The target is the CRISPR type III-B/RAMP module-associated protein Cmr5 from Ignavibacteria, or possibly one domain of it: MNKKVNQQIPKALEAIKTSKMANDDNIVDKEFKGYIASMGASIIQSGLIATLAFYSNEQSQAKKRLNLLRAIMLLIDSTSDKELLNYVLSNTNNGTNKIEIDKFEKNISTSLVALKLALRTFKQKEL

The starting design is a 64-residue minibinder: SIRRQLDALLERTLELFEEARREDDPEEREAFRRNAEKFWSIYEGMLENGEVPEEARRRYRAAA

Predicted starting complex, target first:
């Protein structure tokens, strides 16, 4: 297990609650494991900015994906109130700064693994 | 890479406009169009100097 992932797990537990991935009874929809896996794959296949854009849309089914993005934002910079897509765009010259994009890809990938592991401590709700 | 992301954003923009044309619910149709326009805006922002390839502009105009 990566040391960076282990250091993030306590923060990931808090992020799951704060982002509303977990409800007030600390129950999490089973869909989030799938959303985490799909986001990881999409970053590899389509790239970071495109993936964040896909997850940021306001479709009727998108609210749970927005909760996941909020949890990641809390792990990346808990002091920012920006949406993750906008945060990354503003810090990467609209996605054109390759060095900064690569840094965000690594950090967000670490956050996704930490969230996946932290989710295991929550009760899972059947769809 | 930036090229991979530009291709994905353009393709998704066009797909969302197509979804809008097939959607019977006016509210959902407008949501598809708003998302398509958002993806297009991000696509434009990632291009050098905002210079949109003419083929991409034609496809956008035809789809919108």
């Amino acid at each position: 297990m990566n040391k960076k992932v282990n250091q993030q797990i306590p923060k990931a537990l808090e992020a799951i609650k704060t982002s509303k991935m977990a409800n007030d009874d600390n129950i999490v929809d089973k869909e989030f494991k799938g959303y985490i896996a799909s986001m990881g794959a999409s970053i590899i296949q389509s790239g970071l900015i495109a993936t964040l854009a896909f997850y940021s849309n306001e479709q009727s089914q998108a609210k749970k994906r927005l909760n996941l993005l909020r949890a990641i934002m809390l792990l990346i910079d808990s002091t920012s109130d920006k949406e993750l897509l906008n945060y990354v765009l503003s810090n990467t010259n609209n996605g054109t700064n390759k060095i900064e994009i690569d840094k965000f890809e690594k950090n967000i990938s670490t956050s996704l693994v930490a969230l996946k592991l932290a989710l295991r401590t929550f009760k899972q709700k059947e769809l | 890479s930036i090229r991979r992301q530009l291709d994905a954003l353009l393709e998704r923009t066009l797909e969302l406009f197509e979804e809008a044309r097939r959607e019977d619910d006016p509210e959902e149709r407008e949501a598809f169009r708003r998302n398509a326009e958002k993806f297009w805006s991000i696509y434009e922002g990632m291009l050098e100097n905002g210079e949109v390839p003419e083929e991409a502009r034609r496809r956008y105009r035809a789809a919108a």

The site comprises the largely helical target stretch from Ile43 to Gln59, together with Leu85, Leu89 and residues between Asn94 and Glu105. The binder meets it with two helices. From the first, Arg4 and Gln5 hydrogen-bond to the target's backbone, while Ile2, Leu9 and Arg12 rest against its surface. The second contributes Phe32, Asn35, Phe39 and Met46.

All the structures and binding effects described here are predicted by computation, and none is measured. Each mutant is compared with the parent sequence, the best design up to that point. Its substitutions, always in the binder, are carried forward only if it improves on that parent.

What happens when Ala8Trp and Gly45Asn are made together?

Predicted affinity decreases. Ala8, in the first helix, only grazes target Ser46, Ala50 and Phe54, whereas Trp8 lies against the latter two. In the second helix, Asn45 makes fuller contact with target Asn94, and Lys38 gains a salt bridge to target Glu83. However, Leu9 loses target Ala50, Arg12 loses target Phe54, and Asn35 loses its hydrogen bond to target Gln59. The bulky indole may displace its neighbours, though neither substitution is tested alone.

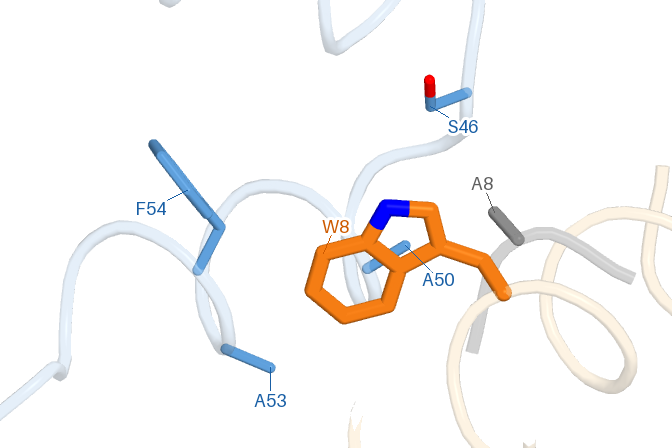
Ala8Trp beside target Ser46, Ala50, Ala53 and Phe54, with the old side chain in gray, the new one in orange and the target's residues in blue. Only one of the repeated predictions is pictured each time, with dashes for its possible hydrogen bonds; a bond that most other predictions lack is treated as absent in the text.

How does the second helix respond to Ala31Lys and Asn35Tyr?

This mutant is predicted to bind more weakly. Lys31 lies along target Gln59, which the alanine scarcely reaches. Tyr35 contacts target Asn57, Glu58 and Gln59 but lacks the hydrogen bonds that Asn35 makes to Gln59 and the Glu58 backbone. A small amide may suit this polar loop better than a ring does, although the lysine could share responsibility.

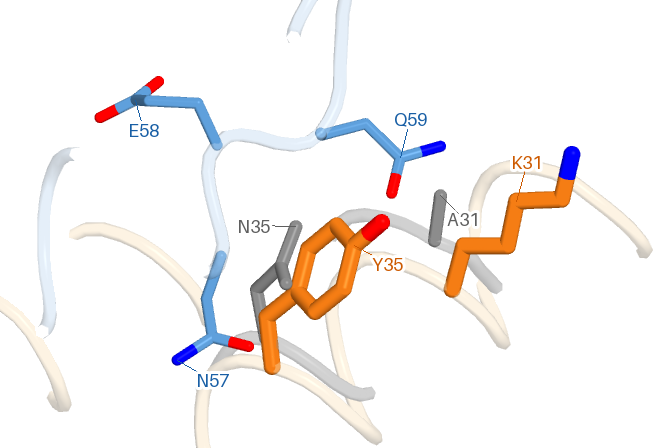
Asn35Tyr and Ala31Lys with target Asn57, Glu58 and Gln59.

What comes of pairing Arg4Glu with Val52Ile?

By the model, the mutant is far less likely to bind, and it has no reliable placement on the target. In the parent sequence, Arg4 hydrogen-bonds to the backbone of target Gln45, while Val52 sits in a loop without lasting target contact. Glutamate cannot donate a hydrogen bond to a backbone carbonyl as arginine can, making position 4 the likelier, though unproven, cause.

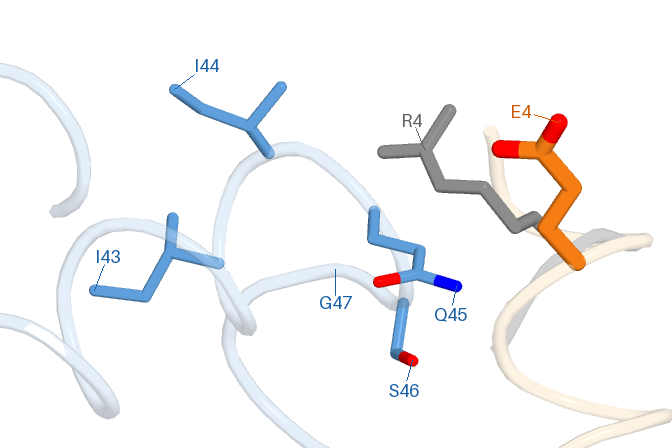
Arg4Glu next to the target stretch from Ile43 to Gly47.

What does Ile42Ala do on its own?

Predicted affinity decreases sharply, and the model cannot settle on a bound arrangement. Ile42, in the second helix, only brushes target Ile49, Ala53 and Leu85, so its direct contacts hardly explain so large an effect. All three are nonpolar, however, and the isoleucine may shield that patch from water or support the binder's own helices in a way alanine cannot.

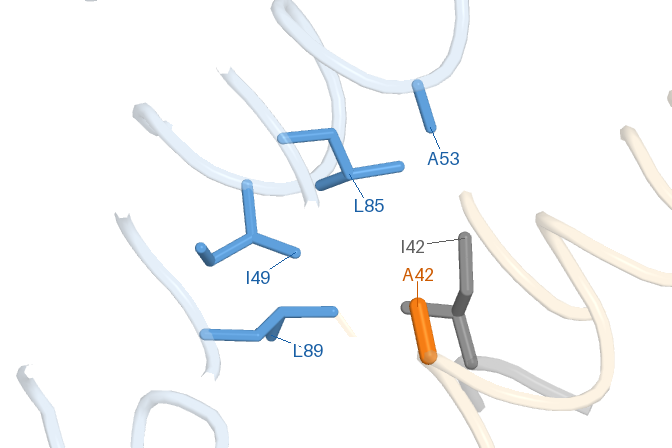
Ile42Ala with target Ile49, Ala53, Leu85 and Leu89.

How does the binder fare with Gln5Asn and Glu48Pro?

It is predicted to bind much more tightly, and this mutant becomes the parent sequence. Gln5 already contacts target Gly47 and Ile49 and hydrogen-bonds to the backbone of Ile49 and Ala50. Asn5 retains all of this, adds a bond to the target Leu48 backbone, and forms a backbone-to-backbone bond with target Ser46. Ala8 settles against that serine too, while Arg4 gives up its bond to target Gln45.

The shorter amide probably lets the first helix draw closer to backbone groups that need partners. Position 48 lies in a loop and has no persistent target contact with either residue, but proline could stiffen that loop, so the credit cannot be divided.

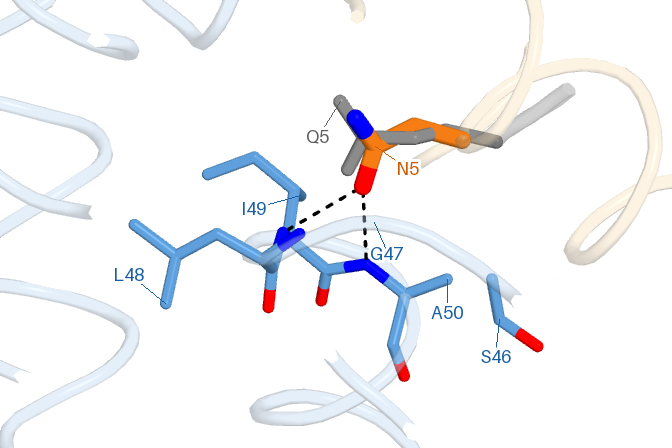
Gln5Asn against target Ser46, Gly47, Leu48, Ile49 and Ala50.

What is the effect of Phe39Arg, in the second helix?

The model finds this mutant less likely to bind. Phe39 lies against target Ala53 and Phe54. Arg39 keeps the Ala53 contact and hydrogen-bonds to its backbone, and Asn35 gains a bond to target Asn57, but the Phe54 contact disappears. The new bonds may not repay the cost of confining a long, positively charged side chain here.

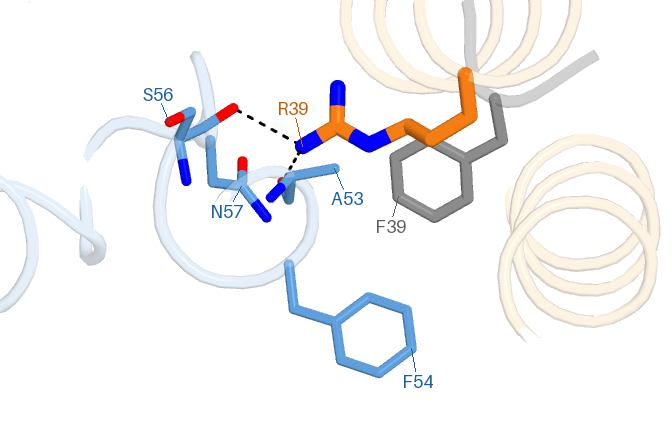
Phe39Arg with target Ala53, Phe54, Ser56 and Asn57.

What follows from Ile2Phe and Arg4Asn, at the start of the first helix?

A large decrease in predicted affinity follows. Ile2 contacts target Thr96 and Lys98, whereas Phe2 keeps only Thr96. In the current parent sequence, Arg4 hydrogen-bonds to the backbone of target Ile43 and Ile44, but Asn4 merely rests on target Ser46. Asparagine is probably too short to span the gap, though either substitution could account for the decline.

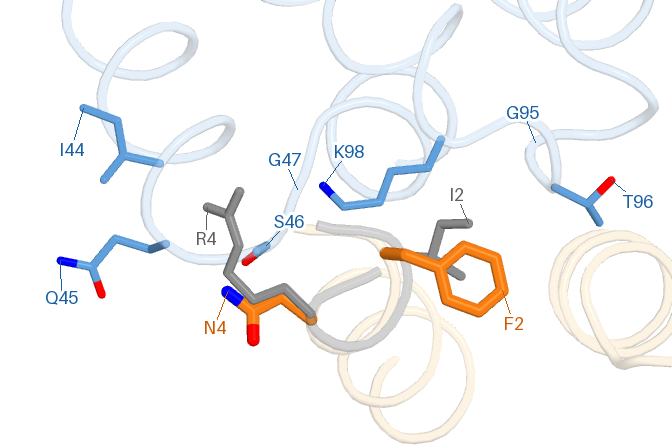
Ile2Phe and Arg4Asn with target Ile44 to Gly47, Gly95, Thr96 and Lys98.

Does it matter if one nonpolar residue replaces another, as in Leu9Val?

The mutant is far less likely to bind, by the model, which yields no dependable complex. Leu9 extends from the first helix onto target Ala50. Because alanine is so small, the binder must supply the reach for this contact. Valine is shorter and branches next to the backbone, which also suits a helix less well, and either property could matter.

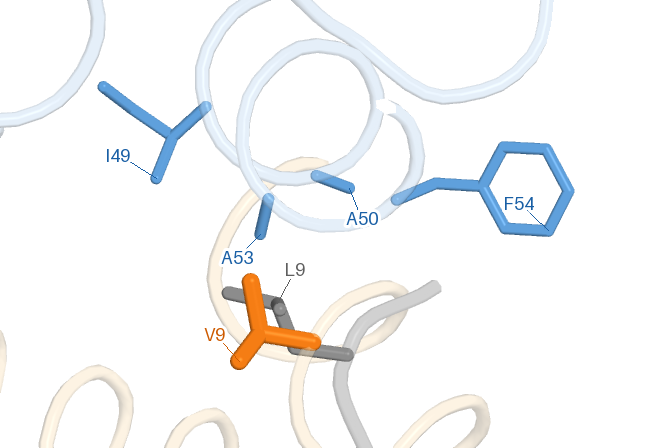
Leu9Val near target Ile49, Ala50, Ala53 and Phe54.

How does Phe39Glu turn out?

Predicted affinity increases, and Glu39 joins the parent sequence. The glutamate preserves the contact with target Ala53 and trades the one with target Phe54 for a hydrogen bond to target Asn57. Since Arg39 also loses Phe54, that loss alone cannot explain their opposite outcomes. The difference may be that a carboxylate can accept a bond directly from the asparagine's amide, which neither phenylalanine nor arginine is suited to do.

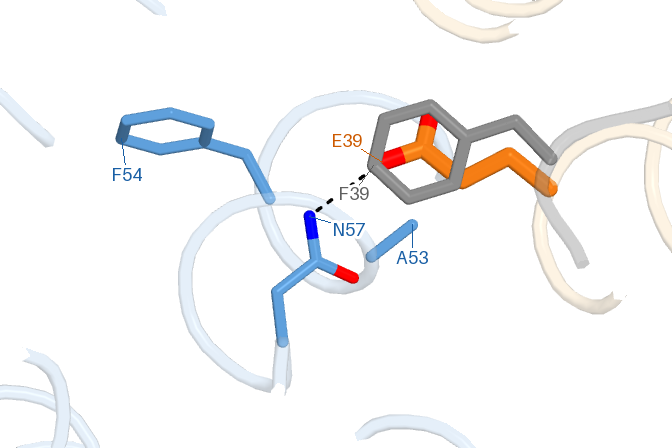
Phe39Glu beside target Ala53, Phe54 and Asn57.

What happens when Arg4Glu is combined with Glu28Gln?

The binder is predicted to bind much more weakly, with no trustworthy position on the target. In the parent sequence, Arg4 bonds to the backbone of target Ile44, while Glu28, in the second helix, only skims target Gln59 and Ser60. All three mutants lacking Arg4 fare much worse. This suggests a need for its long hydrogen-bond donor, although each also carries a second substitution.

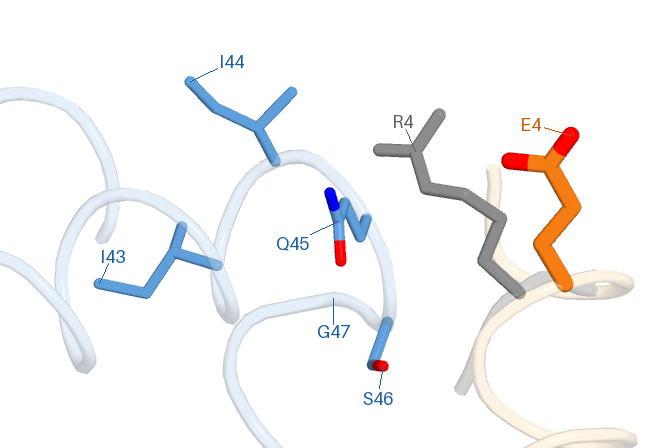
Arg4Glu, laid onto the earlier design's pose, with target Ile43 to Gly47.

Where do Arg12Gln and Glu28Arg lead?

The model rates the mutant more likely to bind, so both substitutions enter the parent sequence. Arg12, in the first helix, lies against target Phe54, whereas Gln12 hydrogen-bonds to the backbone of target Ala50. Arg28 has no sustained target contact, giving up the faint ones of Glu28. The new bond is the visible explanation, but the charge reversal at position 28 could also act on the binder's fold or its overall electrostatics.

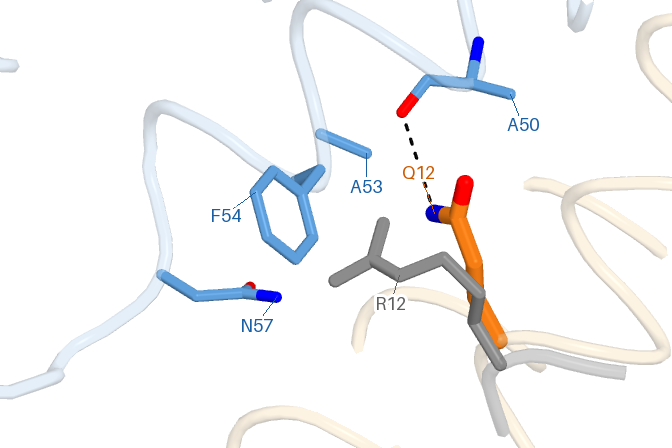
Arg12Gln with target Ala50, Ala53, Phe54 and Asn57.

What does Lys38His do to the second helix's contacts?

Predicted affinity decreases steeply, and the binder adopts a different pose. In the parent sequence, Lys38 hydrogen-bonds to target Asn57. His38 instead lies against target Ser109, outside the original site. Histidine is shorter, stiffer and mostly uncharged, so it may be unable to reproduce the lysine's bond.

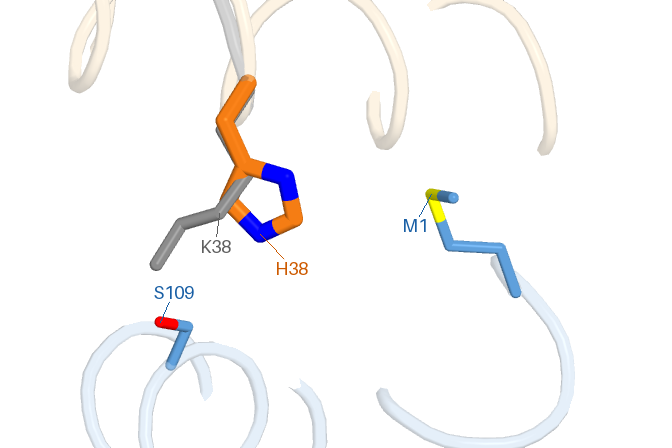
Lys38His with target Met1 and Ser109, the old binder laid onto the new pose.

How do Phe17Leu and Asn35Ser act together?

They make the binder much less likely to bind, by the model, and alter its placement. Position 17, in the first helix, stays clear of lasting target contact with either residue. Asn35 touches target Asn57 and bonds to the target Glu58 backbone, whereas Ser35 ends up grazing target Gly40, Ala41 and Ile44. Serine may be too short for the original bond, but Leu17 could also disturb the binder's internal packing.

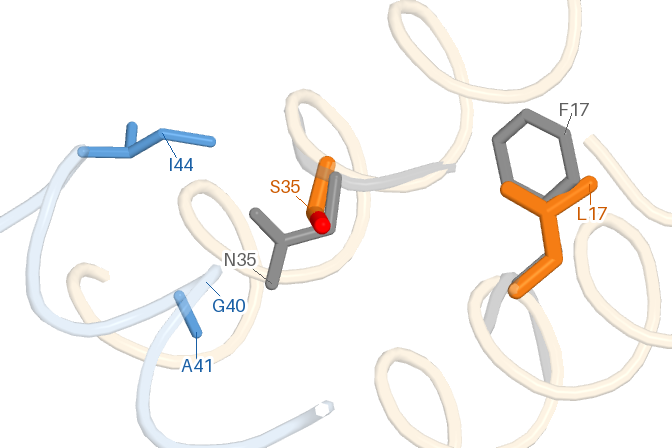
Asn35Ser and Phe17Leu with target Gly40, Ala41 and Ile44, the old binder laid onto the new pose.

What about Lys38Leu?

This mutant is predicted to bind far more weakly, and no convincing complex emerges. Leucine retains some of lysine's hydrocarbon bulk but cannot hydrogen-bond to target Asn57. Together with the histidine result, this suggests that lysine's charged tip matters more than the space it fills.

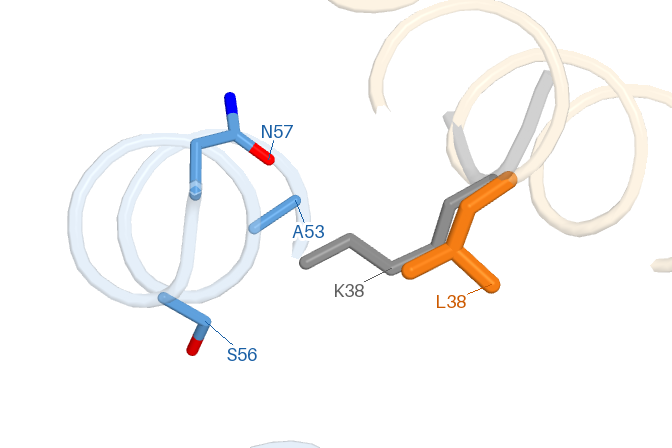
Lys38Leu, laid onto the earlier design's pose, near target Ala53, Ser56 and Asn57.

What results from Gln12Glu together with Arg34Lys?

Predicted affinity decreases, and the binder shifts to another pose. In the parent sequence, Gln12 bonds to the target Ala50 backbone and Arg34, in the second helix, forms a salt bridge with target Glu58. Both interactions vanish. Glu12 instead forms salt bridges with target Lys33 and Arg120 and touches target Lys116, while Lys34 rests on target Ile44. The new negative charge may draw the binder toward this basic patch, although Lys34 could also loosen the original arrangement.

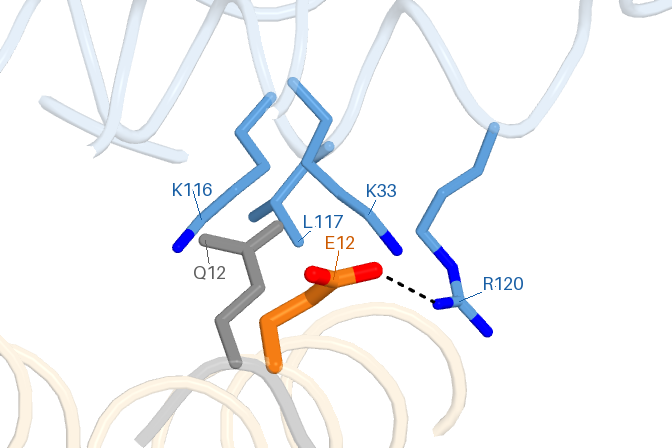
Gln12Glu with target Lys33, Lys116, Leu117 and Arg120, the old binder laid onto the new pose.

How does the second helix take Lys38Pro and Ile42Gly?

The model considers binding far less likely and cannot place the mutant with confidence. The substitutions remove the side chain that bonds to target Asn57 and the one that now sits against target Leu85 and Leu89. Proline and glycine also tend to destabilize helices, and here they fall one turn apart. Lost contacts and a weakened helix may both contribute.

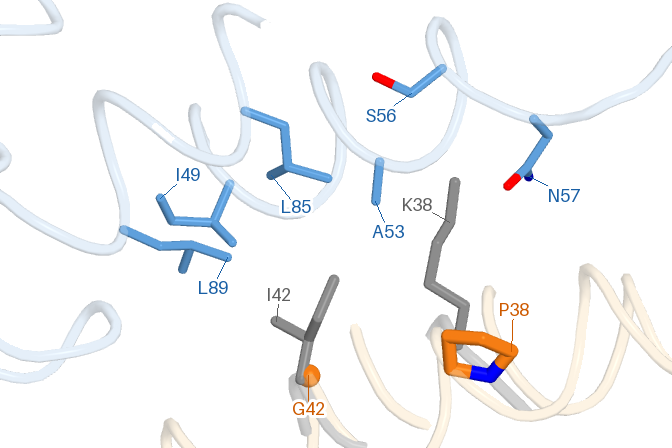
Lys38Pro and Ile42Gly, laid onto the earlier design's pose, with target Ile49, Ala53, Ser56, Asn57, Leu85 and Leu89.

What does Asn35Leu do by itself?

It brings a large decrease in predicted affinity and a different pose. Leu35 lies on target Gly40 and Ile44, away from the Asn57 and Glu58 loop that Asn35 engages. Leucine is close to asparagine in size, but its side chain cannot hydrogen-bond. This single substitution points to the amide's importance, consistent with the tyrosine and serine mutants.

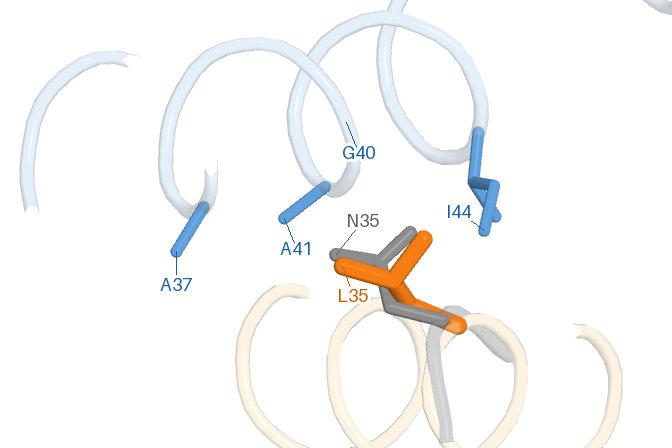
Asn35Leu with target Ala37, Gly40, Ala41 and Ile44, the old binder laid onto the new pose.

How does the polar substitution Lys38Gln compare?

The mutant is predicted to bind much more weakly, again in a changed pose. Gln38 only just reaches target Ile44, and the bond to target Asn57 is gone. Glutamine can donate hydrogen bonds, so polarity alone seems insufficient. Lysine's length, its positive charge or both probably matter, since every replacement tried lacks them.

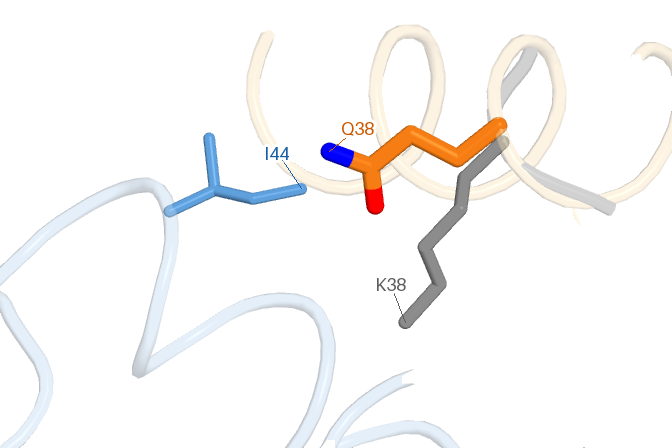
Lys38Gln beside target Ile44, the old binder laid onto the new pose.

The best design overall carries Gln5Asn, Arg12Gln, Glu28Arg, Phe39Glu and Glu48Pro. It has a confidently modelled interface and is predicted to bind much more tightly than the starting design: SIRRNLDALLEQTLELFEEARREDDPERREAFRRNAEKEWSIYEGMLPNGEVPEEARRRYRAAA

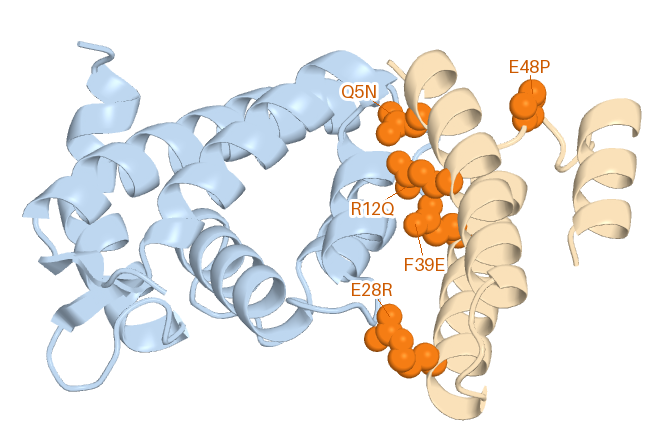
The whole final complex, with the target in pale blue, the binder in pale orange and the side chains that differ from the start as orange spheres.

What, then, does this target want from a binder?

The predictions favor hydrogen bonds to the target's backbone from Ile44 to Ala50. The first helix supplies them through a long donor at Arg4, a short amide at Asn5 and a longer amide at Gln12, though none of these is tested alone. Around target Asn57 and Glu58, the model prefers a polar cluster from the second helix: an amide at Asn35, a long, positive Lys38 and an accepting carboxylate at Glu39, with Arg34 providing a salt bridge.

Nonpolar side chains with enough reach complete the modelled interface. Leu9 covers target Ala50, Ile42 meets target Leu85 and Leu89, Met46 lies on target Ile49 and Gly95, and Ile2 rests on target Thr96, Lys98 and Ile101.

The predictions argue against shortening Leu9 or Ile42, replacing Asn35 or Lys38, and putting arginine at position 39. Less certainly, because the substitutions come in pairs, they disfavor large rings at positions 2 and 8, losing Arg4, an acid at position 12, and proline or glycine within the second helix. Added bulk and new salt bridges elsewhere do not appear to make up for disturbing the hydrogen bonds at this site.